# Fitting a helical minibinder to a fibronectin type-III domain-containing protein

A tyrosine on a β-strand, offering both a broad ring and a hydrogen-bonding hydroxyl, was the landmark of this site. The target was a fibronectin type-III domain-containing protein from Thermosulfurimonas, and the binder was a 70-residue, two-helix miniprotein. All structures and binding effects were modelled by computer rather than measured.

Target: MFRVVVVLLLGMFLTGCGRKAPPVPPEAARPRPPSDFRVILHPFFAELMARVPVEDIRGYDLRRIKALEISRSARPAGKPGPELHRTFRVPFGKSPAQQPLFTYRDRDLRPGWCYTYRIRAIKGFRSISAWTPPRGFCWSTPPRPPENLTARRLFPHTVFLTWDPVTLDLHRFPLRGRVLYRVRRHTPAGETTFPPVPEASFYDTSARAGVRTCYSVEPLLSYYGTLVPGPQSPEVCLIP

Starting binder: MTRREIERLIRYYKRKKRELSAKILALAEAYKTGSGEDKRRYMAEAHRLANQILGHHAKVVRYYKMLEAM

Modelled complex:
Amino acid sequence: MFRVVVVLLLGMFLTGCGRKAPPVPPEAARPRPPSDFRVILHPFFAELMARVPVEDIRGYDLRRIKALEISRSARPAGKPGPELHRTFRVPFGKSPAQQPLFTYRDRDLRPGWCYTYRIRAIKGFRSISAWTPPRGFCWSTPPRPPENLTARRLFPHTVFLTWDPVTLDLHRFPLRGRVLYRVRRHTPAGETTFPPVPEASFYDTSARAGVRTCYSVEPLLSYYGTLVPGPQSPEVCLIP
Amino acid sequence: MTRREIERLIRYYKRKKRELSAKILALAEAYKTGSGEDKRRYMAEAHRLANQILGHHAKVVRYYKMLEAM
């Protein structure tokens, strides 16, 4: 039976003109995996982002992707325990050319758990990409926003920032890790994000005089190799 | 490096940062009443000290990452 079917399909290829070509198996035309897969933490959810594939594994354009499939595993942070697995699909009703970026927000995060994600593209029946490499993080209740941010211009290009150290999470319990702080500066020219600092103060030596300059501070809980962001402080502005 | 050694370095750089910050604030006070040439000198020194503080922050963050990996 199998040998007869294979011979018939090859015979059709050899004659070519005026006859239907045999169908390519769905697996041979499967999409390439999504690229540039990353996970961005926000205070209350994780944002999964990736480039949707534009080609199948043969290099031909993809007209449509049916869905992105997400594999999510969860494990207790810092201790052994059962790994919980969940796989689900997010419909994608557009062509990759029309919407090249996939995003998904995972709001089902529990304090004390580490999460690992992989995604893959679903073109159709048996036409499914390989999984992306894994991306993951550990989660705990975010730190509270810093309070009493002050900004003092000490010199024309130097602004000194201070705020109250953050010691509690959003539920007012003691934090389960060290806190770092990320200063953001906003001007009409745009936003600058500084590297995280380990103390509740900062010297901005790159400020410009005569420009409306605003600052906010993002608290970051260091938790099992993850920086878990909390809400930013209120903005404080220096008047030109 | 041992945990104790890393923790000692973290304390050292945090203390060093406080000392440098006190110097910067003193320069900022002197700046208010200094001459034009003295003002330029105070600004240049304070900028140098603030850059040292930024360097110490980066070291402390790196040492925290080392402790977490242990």
């Amino acid at each position: 039976m199998f040998r007869v079917v294979v011979v018939l399909l090859l015979g059709m290829f050899l004659t070519g003109c005026g006859r239907k070509a045999p169908p390519v198996p769905p697996e041979a035309a499967r999409p390439r995996p999504p690229s540039d897969f990353r996970v961005i933490l926000h205070p209350f959810f994780a944002e999964l982002m990736a480039r949707v594939p534009v080609e199948d594994i043969r290099g031909y354009d993809l007209r449509r992707i049916k869905a992105l499939e997400i594999s999510r595993s969860a494990r207790p942070a810092g201790k052994p325990g059962p790994e919980l697995h969940r796989t689900f699909r997010v419909p994608f009703g557009k062509s990759p050319a029309q919407q090249p970026l996939f995003t998904y927000r995972d709001r089902d995060l529990r304090p004390g758990w580490c999460y690992t994600y992989r995604i893959r593209a679903i073109k159709g029946f048996r036409s499914i990409s390989a999984w992306t490499p894994p991306r993951g993080f550990c989660w705990s209740t975010p730190p509270r926003p810093p309070e009493n941010l002050t900004a003092r211009r000490l010199f024309p290009h130097t602004v000194f920032l201070t705020w109250d150290p953050v010691t509690l999470d959003l539920h007012r319990f003691p934090l389960r890790g060290r806190v770092l702080y990320r200063v953001r500066r906003h001007t009409p020219a745009g936003e600058t994000t500084f590297p995280p600092v380990p103390e509740a103060s900062f010297y901005d030596t790159s400020a410009r005089a005569g420009v409306r300059t605003c600052y906010s501070v993002e608290p970051l809980l260091s938790y099992y190799g993850t920086l878990v962001p909390g809400p930013q402080s209120p903005e404080v502005c220096l008047i030109p | 490096m041992t945990r104790r050694e890393i923790e000692r370095l973290i304390r050292y750089y945090k203390r060093k940062k406080r000392e440098l910050s006190a110097k910067i604030l003193a320069l900022a006070e002197a700046y208010k009443t200094g001459s034009g040439e003295d003002k330029r000198r105070y600004m240049a020194e304070a900028h140098r000290l603030a850059n040292q503080i930024l360097g110490h922050h980066a070291k402390v963050v790196r040492y925290y990452k080392m402790l977490e990996a242990m």

Residues numbered above 70 belong to the target, and all others to the binder. The binder's Ser21, Ile24, Ala50 and Ile53 surrounded the landmark, Tyr203. To one side lay a hydrophobic patch of Leu154, Phe155 and Phe160; to the other, the second helix ran over Pro198 and Leu180. Each variant was built on the working design, the best so far, and compared with it.

## Ile24Phe

The predicted verdict on Ile24Phe was greatly reduced binding. Ile24, on the first helix, had rested against Tyr203. The variant could not be placed reliably on the target, so crowding by the larger ring is only a possible explanation.

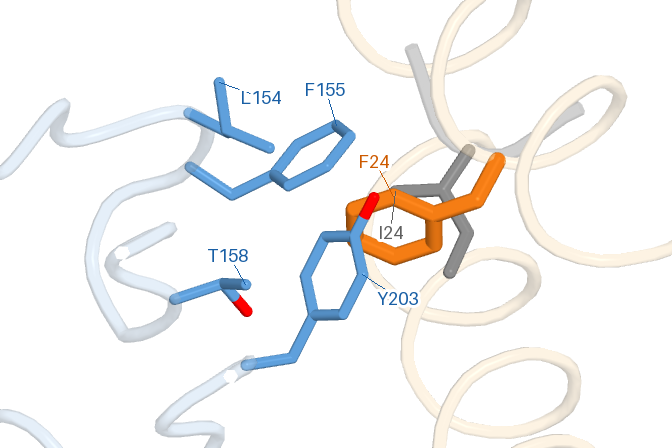
Ile24Phe laid onto the earlier pose near Leu154, Phe155, Thr158 and Tyr203, with the old side chain gray, the new one orange and target residues blue. Each close-up shows one of several predicted models, with close polar atoms joined by dashes; the description keeps to bonds found in a majority of the models.

## Ser21Asn, Met43Ser and His47Gln

In comparison to the working design, this variant showed a large loss of predicted affinity. Ser21 had hydrogen-bonded to Tyr203, whereas Asn21 only grazed Phe160. Ser43 kept little of methionine's contact with Phe155 and Pro156, and Gln47 lost histidine's faint touch on Thr205. The binder shifted, breaking Lys17's salt bridge to Glu199. No single substitution could yet be blamed.

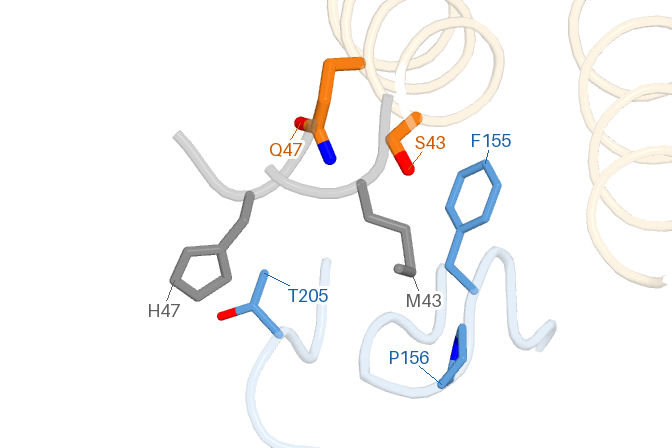
Met43Ser and His47Gln with the target's Phe155, Pro156 and Thr205.

## Ser21Asn, His47Thr and Glu68Ile

This combination was predicted to reduce affinity sharply. Asn21 again left Tyr203, and Thr47 found no lasting partner. Near the end of the second helix, nonpolar Ile68 could not reproduce glutamate's hydrogen bond to Ser222. The binder again slid out of position.

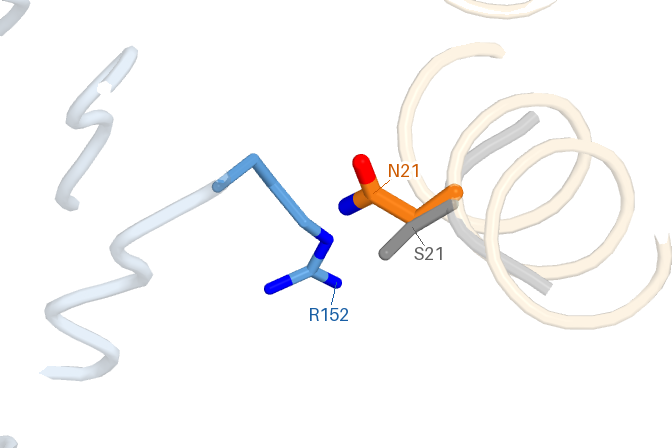
Ser21Asn near the target's Arg152, with the old binder laid onto the new pose.

## Lys17Ile, Asn51Asp and Val61Thr

The computed verdict here was essentially unchanged binding. Ile17 gave up lysine's bonds to Glu199 and Ser201, while Asp51 formed a salt bridge with Arg152. Position 61 moved from Leu180 and Pro198 to Asp164 and Pro165. New contacts may have offset the losses, but the binder docked differently, which obscured the individual effects. The variant was not kept.

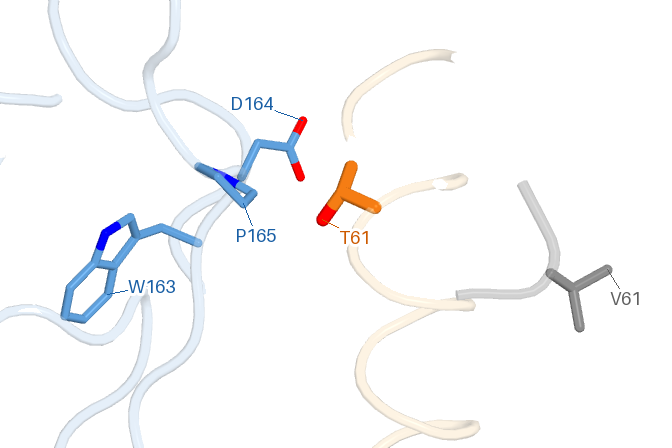
Val61Thr near the target's Trp163, Asp164 and Pro165, with the old binder laid onto the new pose.

## Glu68Arg

Against the working design, the binder carrying Glu68Arg showed a steep drop in modelled affinity. The hydrogen bond to Ser222 vanished, arginine found no dependable replacement, and the binder adopted another orientation. Glutamate's ability to accept that bond may have helped secure this end of the helix.

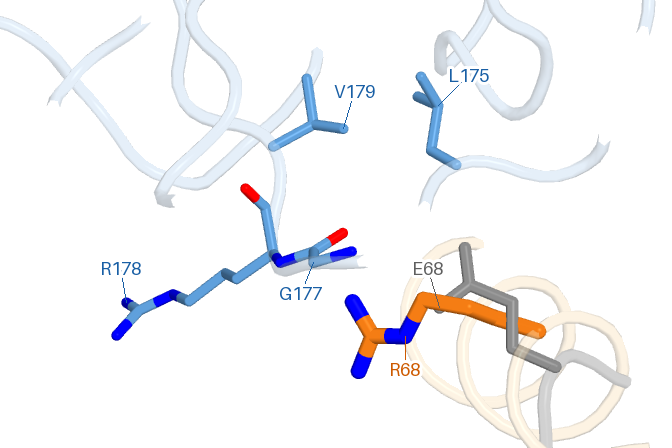
Glu68Arg near the target's Leu175, Gly177, Arg178 and Val179, with the old binder laid onto the new pose.

## Tyr64Glu

Tyr64Glu was predicted to weaken binding greatly. The tyrosine had lain against Arg178 and Leu180; glutamate met Pro165 instead as the binder shifted. Although a neighboring arginine can make an acid look attractive, the ring's broad surface probably mattered more here.

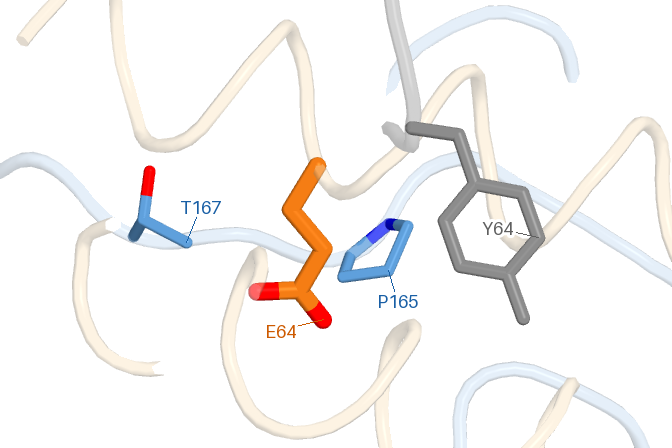
Tyr64Glu near the target's Pro165 and Thr167, with the old binder laid onto the new pose.

## Ser21Asn

The predicted verdict on Ser21Asn alone was much weaker binding. Serine's close fit and hydrogen bond with Tyr203 gave way to a glancing contact with Arg152. Asparagine is also polar, but its longer amide apparently did not suit the space. This substitution could therefore have accounted for both earlier losses that included it.

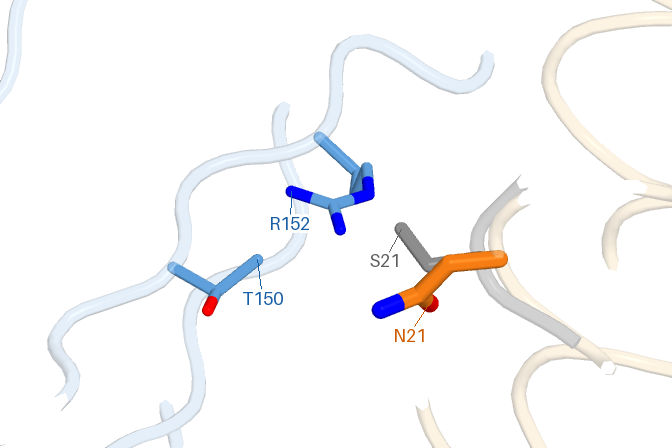
Ser21Asn near the target's Thr150 and Arg152, with the old binder laid onto the new pose.

## Ile24Asp, Tyr31Val and Met43Leu

Relative to the working design, this variant showed a large loss of predicted affinity. No trustworthy complex emerged. Asp24 put a charge where isoleucine had covered Tyr203, while the other substitutions shortened side chains that had reached Phe155 and Pro156. Any of these could have contributed.

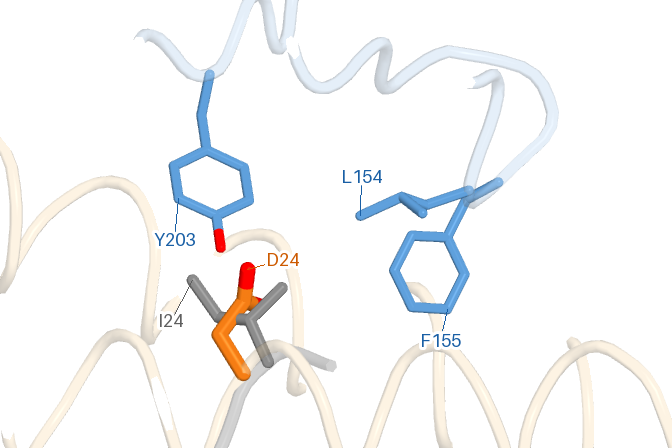
Ile24Asp laid onto the earlier pose near the target's Leu154, Phe155 and Tyr203.

## Leu27Asn

Leu27Asn was predicted to lower affinity sharply. Leu27 had only brushed Phe155, and asparagine made no persistent contact. The binder moved, pulling Leu25 off Leu154 and Phe160. So small a direct contact hardly explained the loss; leucine may have supported the binder's own helical structure.

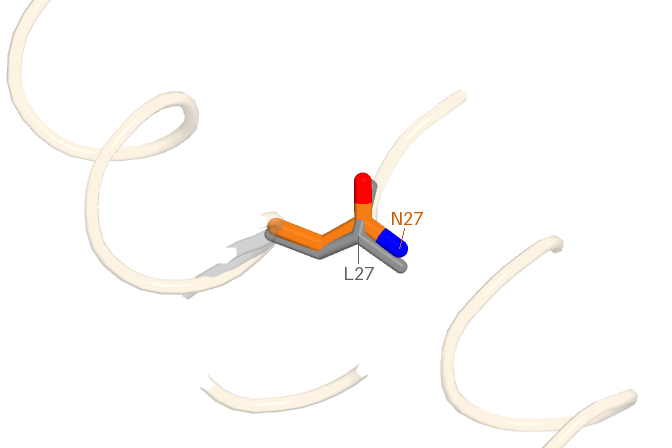
Leu27Asn, with the old binder laid onto the new pose and no target residue close enough to draw.

## Tyr42Phe, Ala50Gly and Glu68Lys

The modelled verdict on this trio was greatly reduced binding. Phe42 engaged Phe155 more fully than tyrosine had, but Gly50 lacked the methyl group that had met Tyr203. Lys68 traded Ser222 for Pro174 in a different docking arrangement. Losing Glu68 was a plausible cause, as was glycine's tendency to loosen helices.

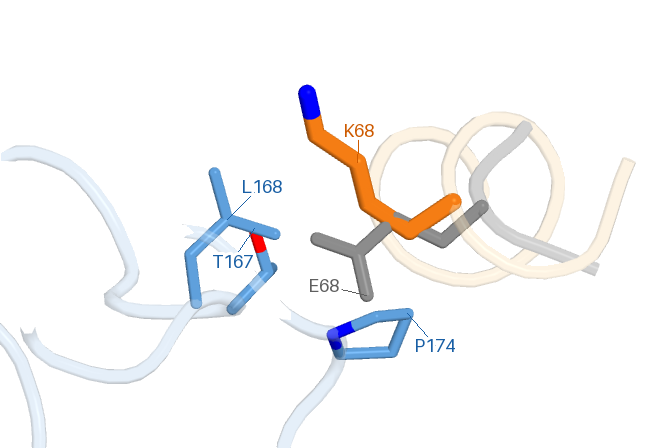
Glu68Lys near the target's Thr167, Leu168 and Pro174, with the old binder laid onto the new pose.

## His47Gln

In comparison to the working design, the binder carrying His47Gln alone showed a gain in predicted affinity. Histidine had scarcely reached Thr205, whereas glutamine settled against it and formed a hydrogen bond. The flexible amide probably suited this polar loop residue better than a rigid ring. His57 also gained contact with Glu199. Once part of a losing combination, His47Gln now entered the working design.

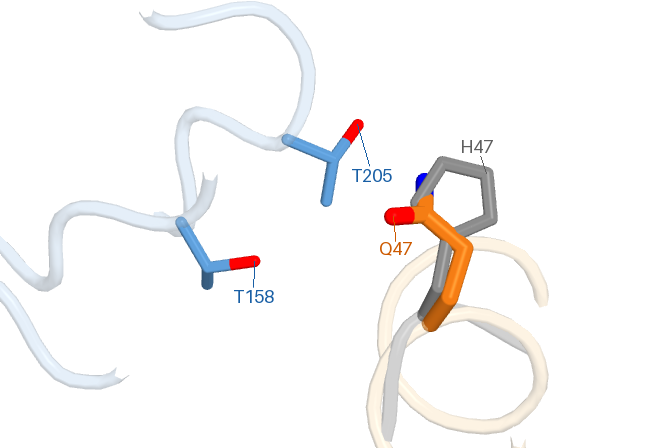
His47Gln with the target's Thr158 and Thr205.

## Met43Ser

Met43Ser was predicted to leave affinity about the same. Serine still met Phe155 but no longer reached Pro156, and Gln47's hydrogen bond to Thr205 disappeared. Methionine's length thus seemed dispensable, though with nothing gained, Met43 stayed.

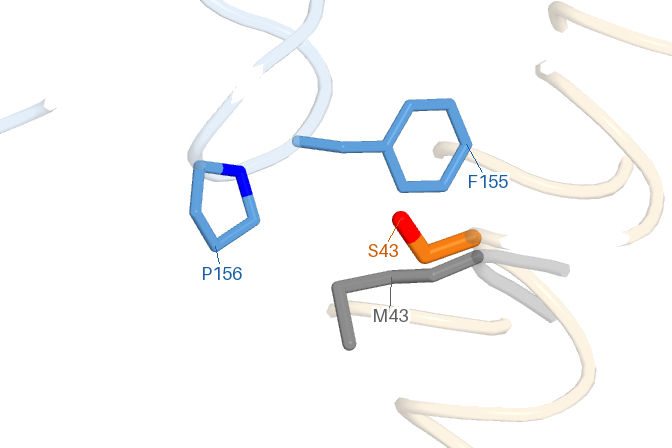
Met43Ser with the target's Phe155 and Pro156.

## Ile24Leu, Tyr31Trp and Leu67Lys

The computed verdict on these substitutions was much weaker binding. Leu24 contacted Leu154 instead of Tyr203, Trp31 retained Phe155 and Pro156, and Lys67 lost leucine's light touch on Arg178. The binder shifted, breaking the hydrogen bonds from Ser21 and Gln47. Isoleucine's exact shape may have mattered, although Ile24Leu was not tested alone.

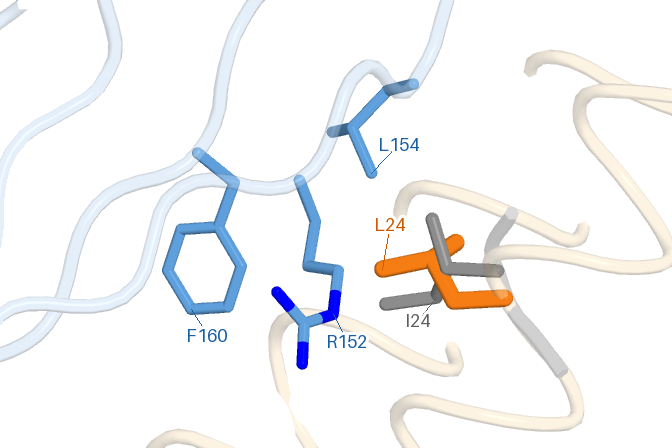
Ile24Leu near the target's Arg152, Leu154 and Phe160, with the old binder laid onto the new pose.

## Leu25Phe, Ala28Lys and Leu54Asn

Compared with the working design, this variant showed a gain in predicted affinity. Phe25 kept leucine's contacts with Leu154 and Phe160 and also reached Arg152. Lys28, like alanine, lay against Leu154 and Phe155, presumably using its hydrocarbon stem. Asn54 exchanged nonpolar contact with Phe202 for a hydrogen bond to the backbone of Tyr203.

Nearby, Asn51 gained a hydrogen bond to Thr205, and Gln47's bond moved to that residue's backbone, while Tyr31 lost Pro156. Wider coverage and the new polar links may both have helped. All three substitutions were carried forward, their separate contributions unknown.

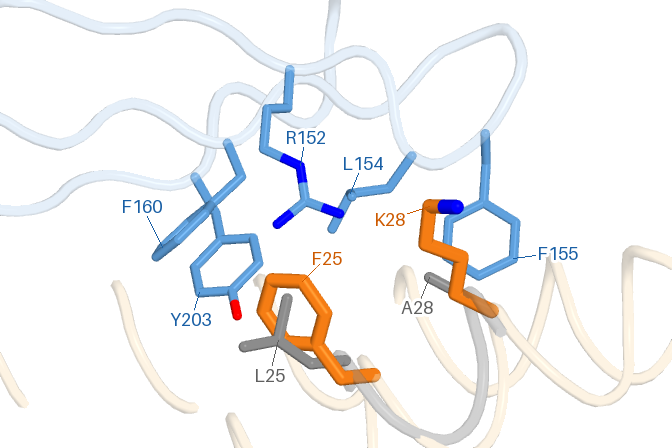
Leu25Phe and Ala28Lys with the target's Arg152, Leu154, Phe155, Phe160 and Tyr203.

## Tyr42Val, Ala46Glu and Tyr64Met

This set was predicted to reduce affinity greatly. The binder had no reliable placement, leaving the causes uncertain. Val42 removed a ring bordering Phe155, Glu46 put a charge where alanine had met that same residue, and Met64 replaced the ring lying against Arg178 and Pro198.

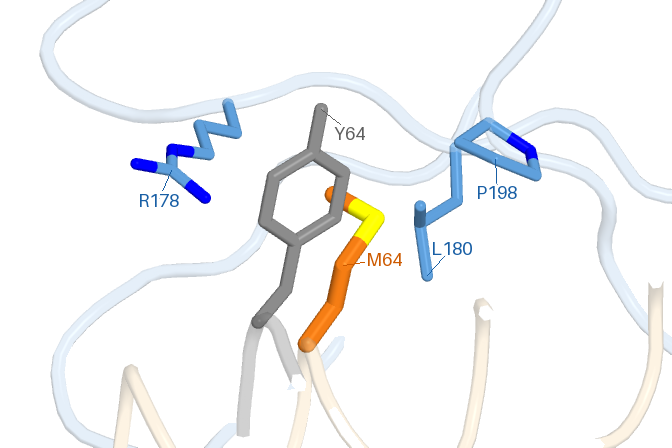
Tyr64Met with the target's Arg178, Leu180 and Pro198.

## Ala50Phe, Ile53Met and Glu68Pro

The predicted verdict on this variant was reduced binding. Phe50 and Met53 both kept contact with Tyr203, and the new ring also reached Thr158 and Thr205. However, Gln47 and Asn51 lost their hydrogen bonds to Thr205, perhaps displaced by its bulk. Pro68 swapped the Ser222 bond for one from its backbone to Arg178, and the binder's Arg3 came close to that like-charged residue. The working design was retained.

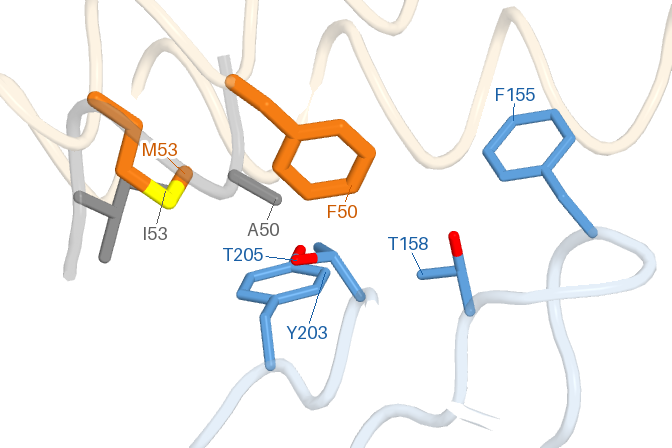
Ala50Phe and Ile53Met with the target's Phe155, Thr158, Tyr203 and Thr205.

## What the target wanted

The best design combined Leu25Phe, Ala28Lys, His47Gln and Leu54Asn. It was predicted to bind far better than the starting binder, with a confidently modelled interface.

Final binder: MTRREIERLIRYYKRKKRELSAKIFALKEAYKTGSGEDKRRYMAEAQRLANQINGHHAKVVRYYKMLEAM

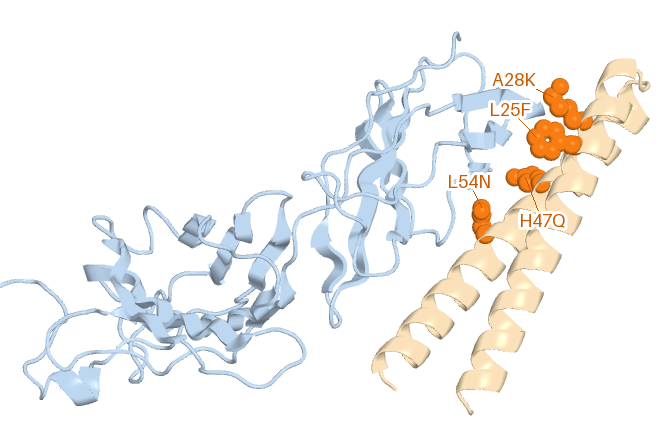
The whole final complex, with the target pale blue, the binder pale orange and side chains that differ from the start as orange spheres.

The predictions favored a close fit around the target's Tyr203: a small hydroxyl at binder position 21, isoleucine at 24 and 53, and alanine at 50. Beside this, they favored amides at 47, 51 and 54, bonding to Thr205 and the Tyr203 backbone. Phe25, Lys28, Tyr31 and Ala46 covered the hydrophobic patch, though only Gln47 among the new residues earned its place alone. Farther along, His57, Val60 and Val61 lay over Pro198, with an aromatic ring favored at 64 and glutamate at 68 for Ser222.

The clearest changes to avoid were extra bulk at 21 or 24, asparagine in place of Leu27, an acid at 64 and arginine at 68. Position 43 tolerated a smaller side chain. Overall, the predictions favored preserving the fit around Tyr203 while adding contacts at its edges.